Designing a minibinder against Yersinia PerC

The target was PerC, a transcriptional activator from Yersinia.

Target sequence: MDWRSKKYLTDKLAEALERKGMWRRAARRWLEVFDNAHDEKVREAAARRRDYCQRRVTDFFKGD

Starting minibinder: GVEADFADLLAVGEAMGINSEAFEKLQDLVGFLRVDLREARRGKISRRRLRRILRKVRRALRAFLKRVTDPTVRARVRAILRVIRRYLRSN

The predicted pose of the binder on its target:
């Protein structure tokens, strides 16, 4: 399931940081969302968004 | 150990200041790896997943070295690669 689905987690602060390319700060915000969530689906979605931020940084170095 | 090495790299990079996109992204990468190591020690991610992440990062950084010429950036990349190599050999 794509994280952009309307049934999945949104967080305006993290998404704004992602749009600015501030991947470390966005990932930190997603971790806060993960830590504060009680719903397992919300926690899993937050973890997947954090992983996406890491991949964006790694992709910078790949040059593809 | 490896956690301390990544913490040192992060602290040194922050003290030097961020003056280029490449340095900023390298600092971001070190920060992510430091968190991943912490979470692996806590049992929140598996050693197998961490090794997979580190191998992907190693490949990306090796590719990056083929096209970057700034000696300061190259030195930072090689320092990160040394820490990754130590982890992969011992874990």
């Amino acid at each position: 399931m794509d994280w952009r689905s309307k049934k999945y987690l949104t967080d305006k602060l993290a998404e704004a940081l992602e749009r600015k390319g501030m991947w470390r700060r966005a990932a930190r915000r997603w971790l806060e969302v993960f830590d504060n969530a009680h719903d397992e689906k919300v926690r899993e979605a937050a973890a997947r968004r954090r992983d996406y931020c890491q991949r964006r940084v790694t992709d910078f170095f790949k040059g593809d | 150990g490896v956690e301390a090495d990544f913490a040192d790299l992060l602290a040194v990079g922050e003290a030097m200041g961020i003056n280029s996109e490449a340095f900023e992204k390298l600092q971001d990468l070190v920060g992510f790896l430091r968190v991943d190591l912490r979470e692996a020690r806590r049992g929140k991610i598996s050693r197998r997943r961490l090794r997979r992440i580190l191998r992907k990062v190693r490949r990306a950084l090796r590719a990056f070295l083929k096209r970057v010429t700034d000696p300061t950036v190259r030195a930072r990349v090689r320092a990160i690669l040394r820490v990754i190599r130590r982890y992969l050999r011992s874990n």

All structures here were computed rather than measured, so every effect on binding is a prediction.

The first mutant, Glu39Tyr + Lys56Leu, came out far ahead of the starting design in the prediction. Glu39, in the binder's second helix, had made no lasting contact, whereas tyrosine lay against the target's Leu31, Phe34 and Asp35 and hydrogen-bonded to Asp35. In the third helix, Lys56 had only grazed the target's Thr58, while leucine packed against both Gln54 and Thr58. Both probably buried more surface, but they arrived together and the pose shifted, so neither earned the credit alone. This mutant became the incumbent.

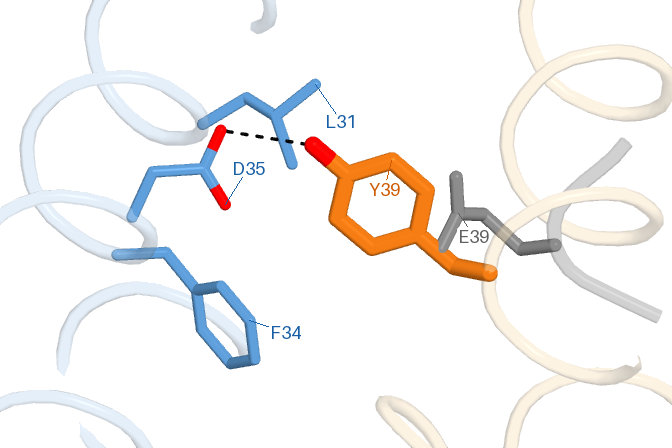
Glu39Tyr beside the target's Leu31, Phe34 and Asp35, with the old side chain gray, the new one orange and target residues blue. Throughout, dashed lines are the polar contacts of just the one model drawn; the description keeps to bonds found in a majority of the models.

Asp36Glu fell far behind the incumbent in the prediction. The longer second-helix side chain kept aspartate's salt bridge to the target's Arg50 and hydrogen bond to Gln54, so local contacts did not explain the drop. Farther away, the binder lost three contacts with the target's Asp64, and its Arg59 approached the similarly charged target Lys62.

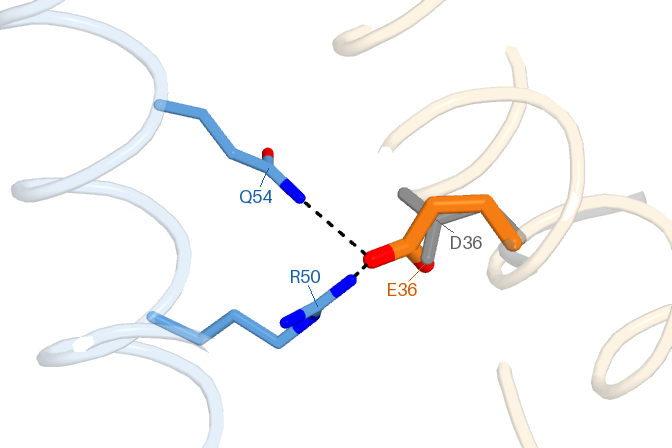
Asp36Glu with the target's Arg50 and Gln54.

With Ile53His, the prediction put the design behind. Isoleucine in the third helix had rested on the target's Gln54, and histidine hydrogen-bonded to both Gln54 and Asp51. However, the binder's Asp36 lost its own bond to Gln54, so the new polar contacts may have come at the expense of an established one.

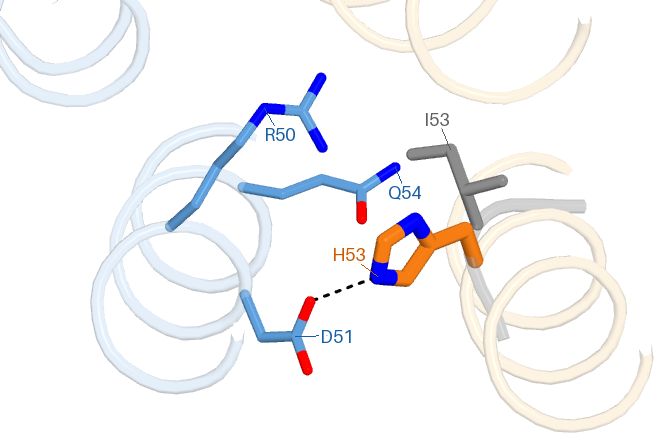
Ile53His near the target's Arg50, Asp51 and Gln54.

Arg49Lys also came out behind in the prediction. From the third helix, arginine had formed salt bridges with the target's Glu44 and Asp51 and leaned on Ala47. Lysine kept only the Asp51 bridge, probably because its single amino group could not span two acids as arginine's broad tip had.

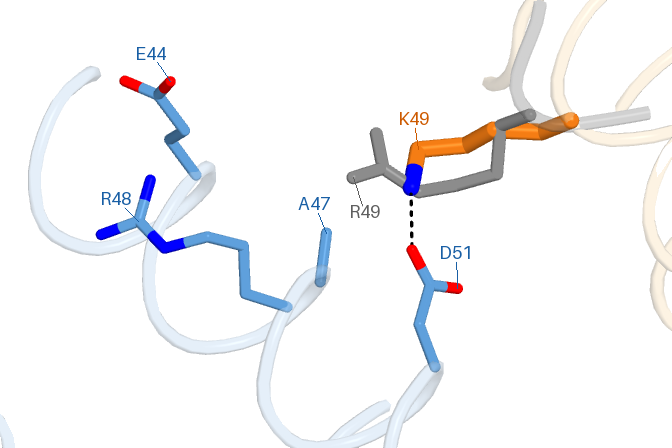
Arg49Lys with the target's Glu44, Ala47, Arg48 and Asp51.

Ile45Phe moved ahead in the prediction. This residue sat in the loop between the binder's second and third helices, where isoleucine had scarcely reached the target's Phe34. Phenylalanine packed against it, and the binder's neighboring Lys44 joined in, suggesting better coverage of that hydrophobic ring. The mutation was carried into the new incumbent alongside Tyr39 and Leu56.

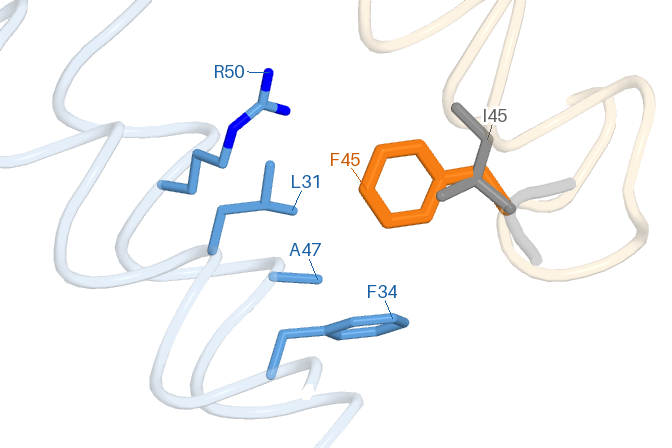
Ile45Phe among the target's Leu31, Phe34, Ala47 and Arg50.

Leu29Thr landed far behind in the prediction. Leucine in the second helix had packed against the target's Val57, and the threonine mutant could not be placed reliably on the target. A shorter, more polar side chain was plausibly a poor partner for valine.

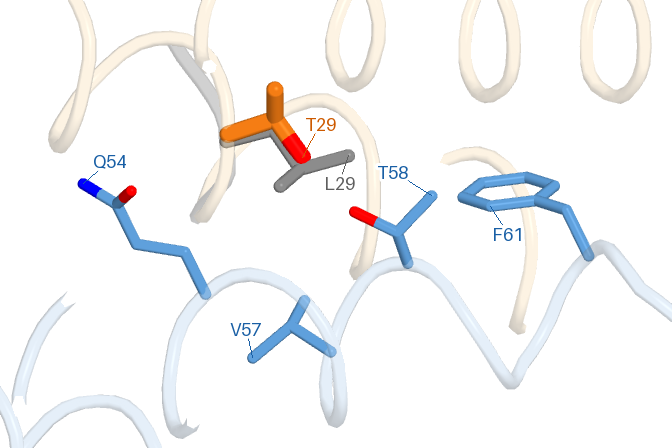
Leu29Thr overlaid on the earlier pose, with the target's Gln54, Val57, Thr58 and Phe61.

The prediction placed Ala22Val behind the incumbent. Alanine, also in the second helix, had nestled against the target's Phe60 and Phe61, but valine touched only Phe60. Other binder residues picked up Phe61, while Arg67 lost its salt bridge to the target's Asp64. The extra bulk may have disturbed a close fit.

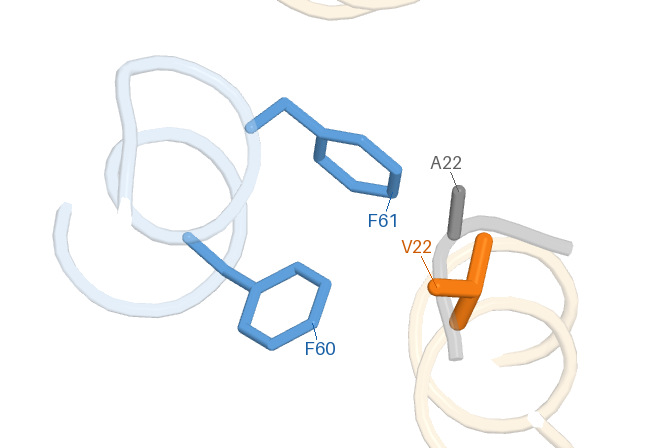
Ala22Val next to the target's Phe60 and Phe61.

Lys44Arg came out far behind in the prediction. The loop lysine had lain against the target's Phe34, and with arginine no dependable binding pose emerged. The charge was unchanged, and that one contact did not account for so large an effect.

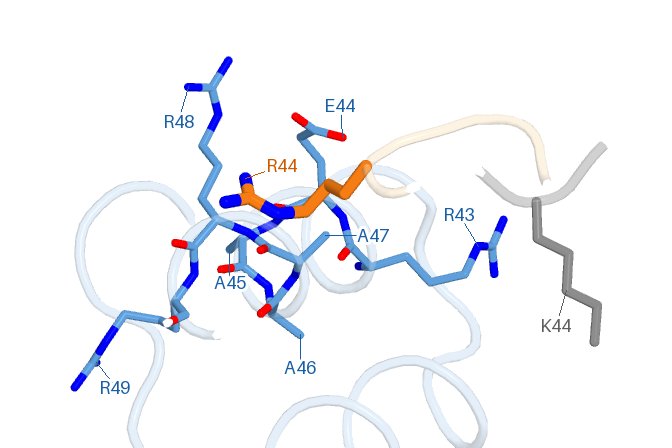
Lys44Arg overlaid on the earlier pose, with target residues Arg43 through Arg49.

Val35Pro left the design far behind in the prediction, with its placement uncertain. Valine had only brushed the target's Leu31 and Arg50, so the likelier problem lay within the binder. Proline lacks the backbone hydrogen that a helix needs, and could have distorted the second helix beside Asp36.

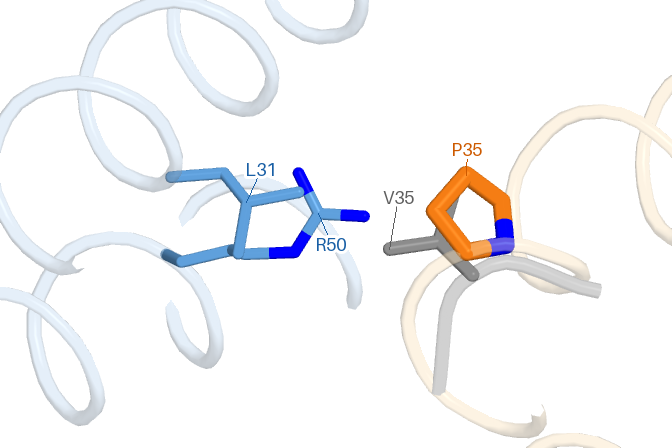
Val35Pro near the target's Leu31 and Arg50.

Ala22Phe + Asp36Gln finished far behind in the prediction and produced no trustworthy pose. A large ring replaced the alanine beside the target's Phe60 and Phe61, while glutamine removed the charge that had paired with its Arg50. Crowding, the missing salt bridge or both could have been responsible.

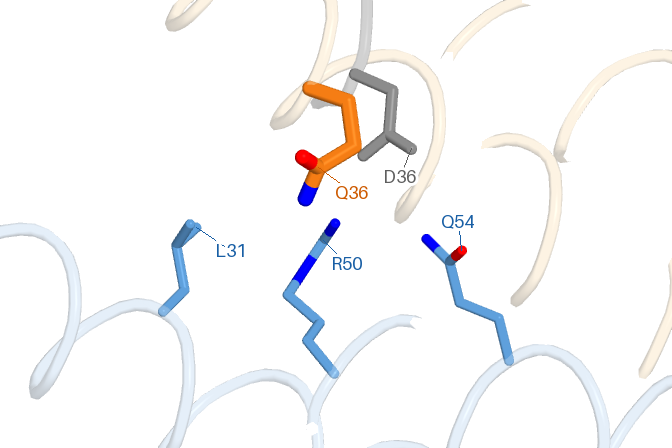
Asp36Gln overlaid on the earlier pose, with the target's Leu31, Arg50 and Gln54.

Leu29Thr + Ala60Asn was predicted to come out behind. In a shifted pose, Thr29 gave up leucine's contact with the target's Val57 and merely skimmed Thr58. Position 60 in the binder's third helix exchanged packing on the target's Phe61 for a hydrogen bond to Thr58. The setback was smaller than with Leu29Thr alone, so asparagine may have partly compensated.

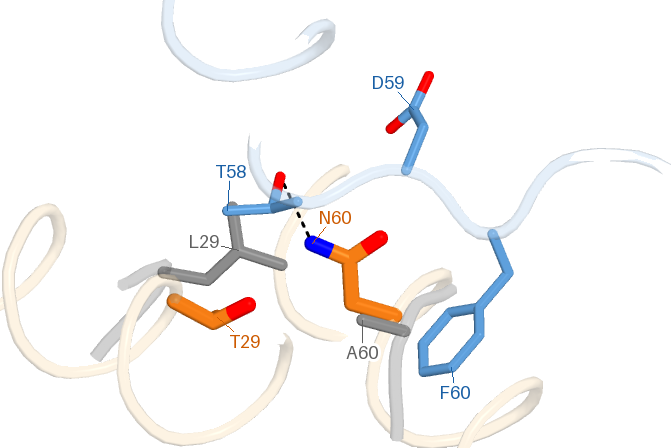
Ala60Asn and Leu29Thr with the target's Thr58, Asp59 and Phe60, the old binder overlaid on the new pose.

Leu29Arg + Arg52Leu dropped far behind in the prediction, and the model could not settle on a pose. One mutation put a charge where leucine had met the target's Val57, and the other removed a third-helix salt bridge to its Asp51. Each looked chemically mismatched, though their effects could not be separated.

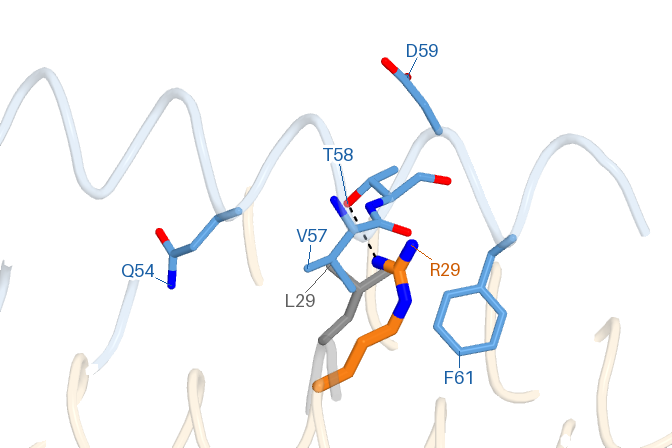
Leu29Arg near the target's Gln54, Val57, Thr58 and Phe61.

For Asp36Tyr + Arg59Phe, the prediction was again far behind the incumbent, with no convincing pose. Tyrosine could not reproduce aspartate's salt bridge to the target's Arg50. Arg59, in the binder's third helix, had hardly contacted the target's Thr58, making position 36 the stronger suspect without ruling out the phenylalanine.

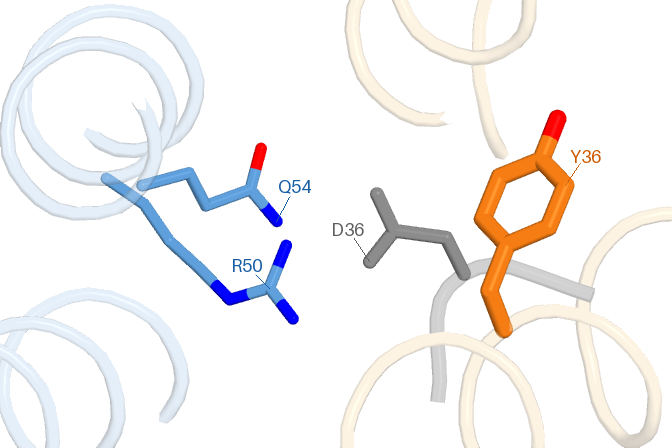
Asp36Tyr overlaid on the earlier pose, with the target's Arg50 and Gln54.

Phe32Ile + Leu56Phe came out behind in the prediction. Phe32, in the middle of the second helix, had spanned the target's Arg24, Ala27, Gln54 and Val57, and isoleucine no longer reached Val57. Phe56 left the target's Gln54 and lay against Arg55, Thr58 and Lys62. The binder's Asp28 and Asp36 also lost their respective bonds to Arg24 and Gln54, suggesting that the two size changes together unsettled the central fit.

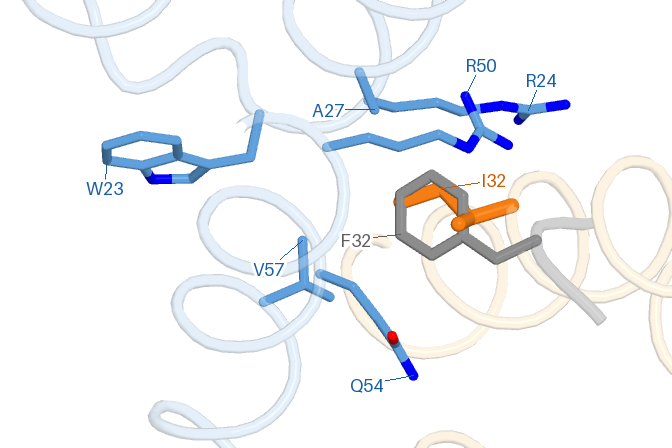
Phe32Ile among the target's Trp23, Arg24, Ala27, Arg50, Gln54 and Val57.

Glu21Tyr + Asp28Leu trailed far behind in the prediction and lacked a reliable pose. Both sat in the second helix, where Glu21 had rested on the target's Phe60 and Asp28 had formed a salt bridge with Arg24. Leucine could not supply that pairing, a possible cause, although the tyrosine was never tested alone.

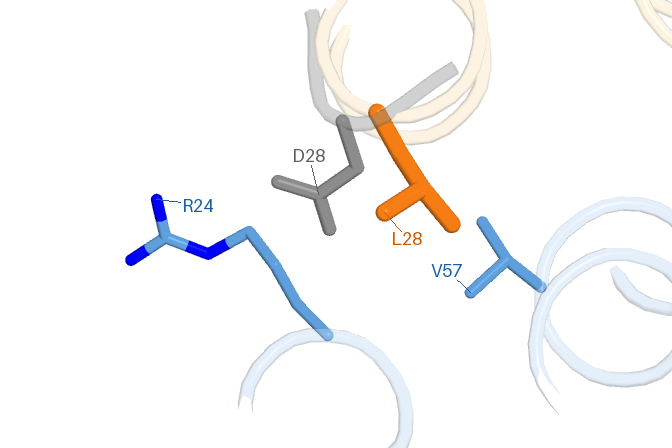
Asp28Leu overlaid on the earlier pose, with the target's Arg24 and Val57.

The prediction put Lys25Leu + Leu56Ala far behind. Lysine's long chain had stretched from the second helix across the target's Val57, Phe60 and Phe61, and leucine missed Phe60. Alanine at position 56 lost the target's Gln54 and kept only a faint contact with Thr58. The binder's Ala22, Leu29 and Phe32 each lost a contact too, so shortening both side chains apparently loosened the packing more widely.

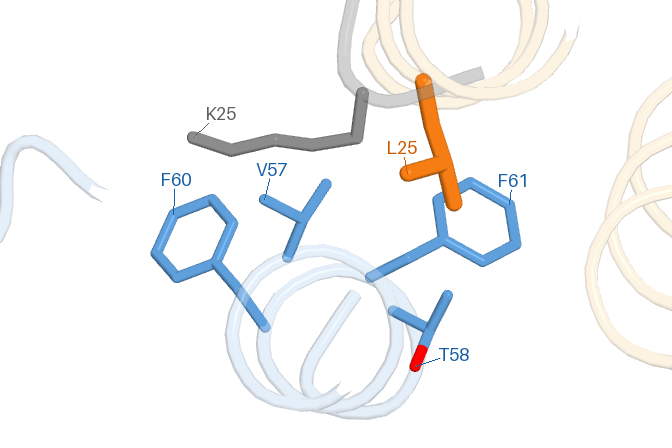
Lys25Leu with the target's Val57, Thr58, Phe60 and Phe61.

Tyr39Gln came out far behind in the prediction. Glutamine only grazed the target's Leu31 and Asp35, losing both the Phe34 contact and the hydrogen bond. This single mutation isolated the tyrosine's value and suggested that a flexible polar side chain could not stand in for its ring and hydroxyl.

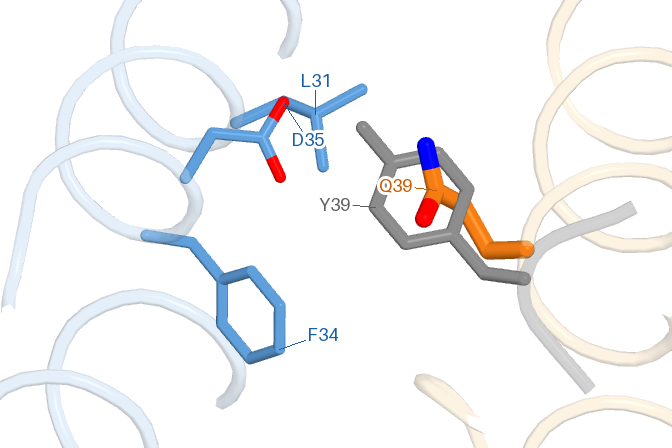
Tyr39Gln beside the target's Leu31, Phe34 and Asp35.

Asp28Pro + Arg59Ala ended far behind in the prediction, with its position on the target unresolved. Proline removed the salt bridge to the target's Arg24 and risked kinking the second helix. That seemed more damaging than losing Arg59's glancing contact with the target's Thr58, but the two were not separated.

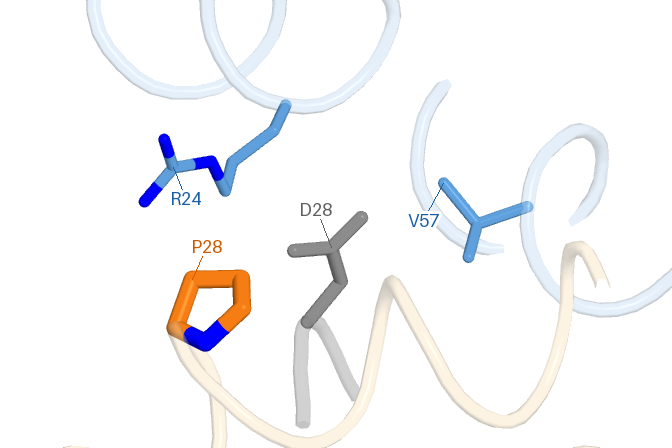
Asp28Pro overlaid on the earlier pose, with the target's Arg24 and Val57.

The best design overall carried Glu39Tyr + Ile45Phe + Lys56Leu. It came out far ahead of the start in the prediction, with a confidently modeled interface.

Final sequence: GVEADFADLLAVGEAMGINSEAFEKLQDLVGFLRVDLRYARRGKFSRRRLRRILRLVRRALRAFLKRVTDPTVRARVRAILRVIRRYLRSN

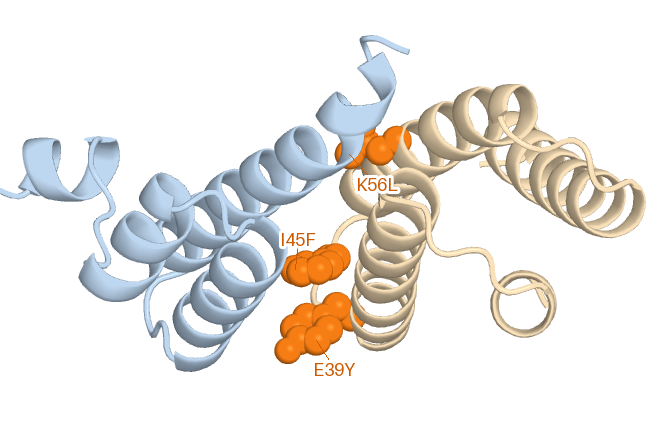
The final complex, with the target pale blue, the binder pale orange and side chains that differ from the start as orange spheres.

For this target, the predictions favored aromatic cover around its Leu31 and Phe34. The binder's Tyr39 supplied this along with a hydrogen bond to the target's Asp35, and Phe45 and Lys44 added packing from the loop. Toward the target's Val57, Phe60 and Phe61, the favored binder residues were a small Ala22, a long Lys25, a hydrophobic Leu29 and a broad Phe32. Aliphatic Ile53 and Leu56 suited the surface around the target's Gln54 and Thr58. Evidence for positions 25, 32 and 56 came only from paired mutations.

The predictions also favored specific charged partners: the binder's short Asp36 for the target's Arg50 and Gln54, and Arg49 for Glu44 and Asp51. Less directly, they supported keeping Asp28 opposite the target's Arg24 and Arg52 opposite Asp51. They argued against proline in the second helix, extra bulk at binder position 22, and polar replacements at 29 or 53. Even swaps that preserved charge, at 36, 44 and 49, came out behind, so side-chain length and shape appeared to matter as well as charge.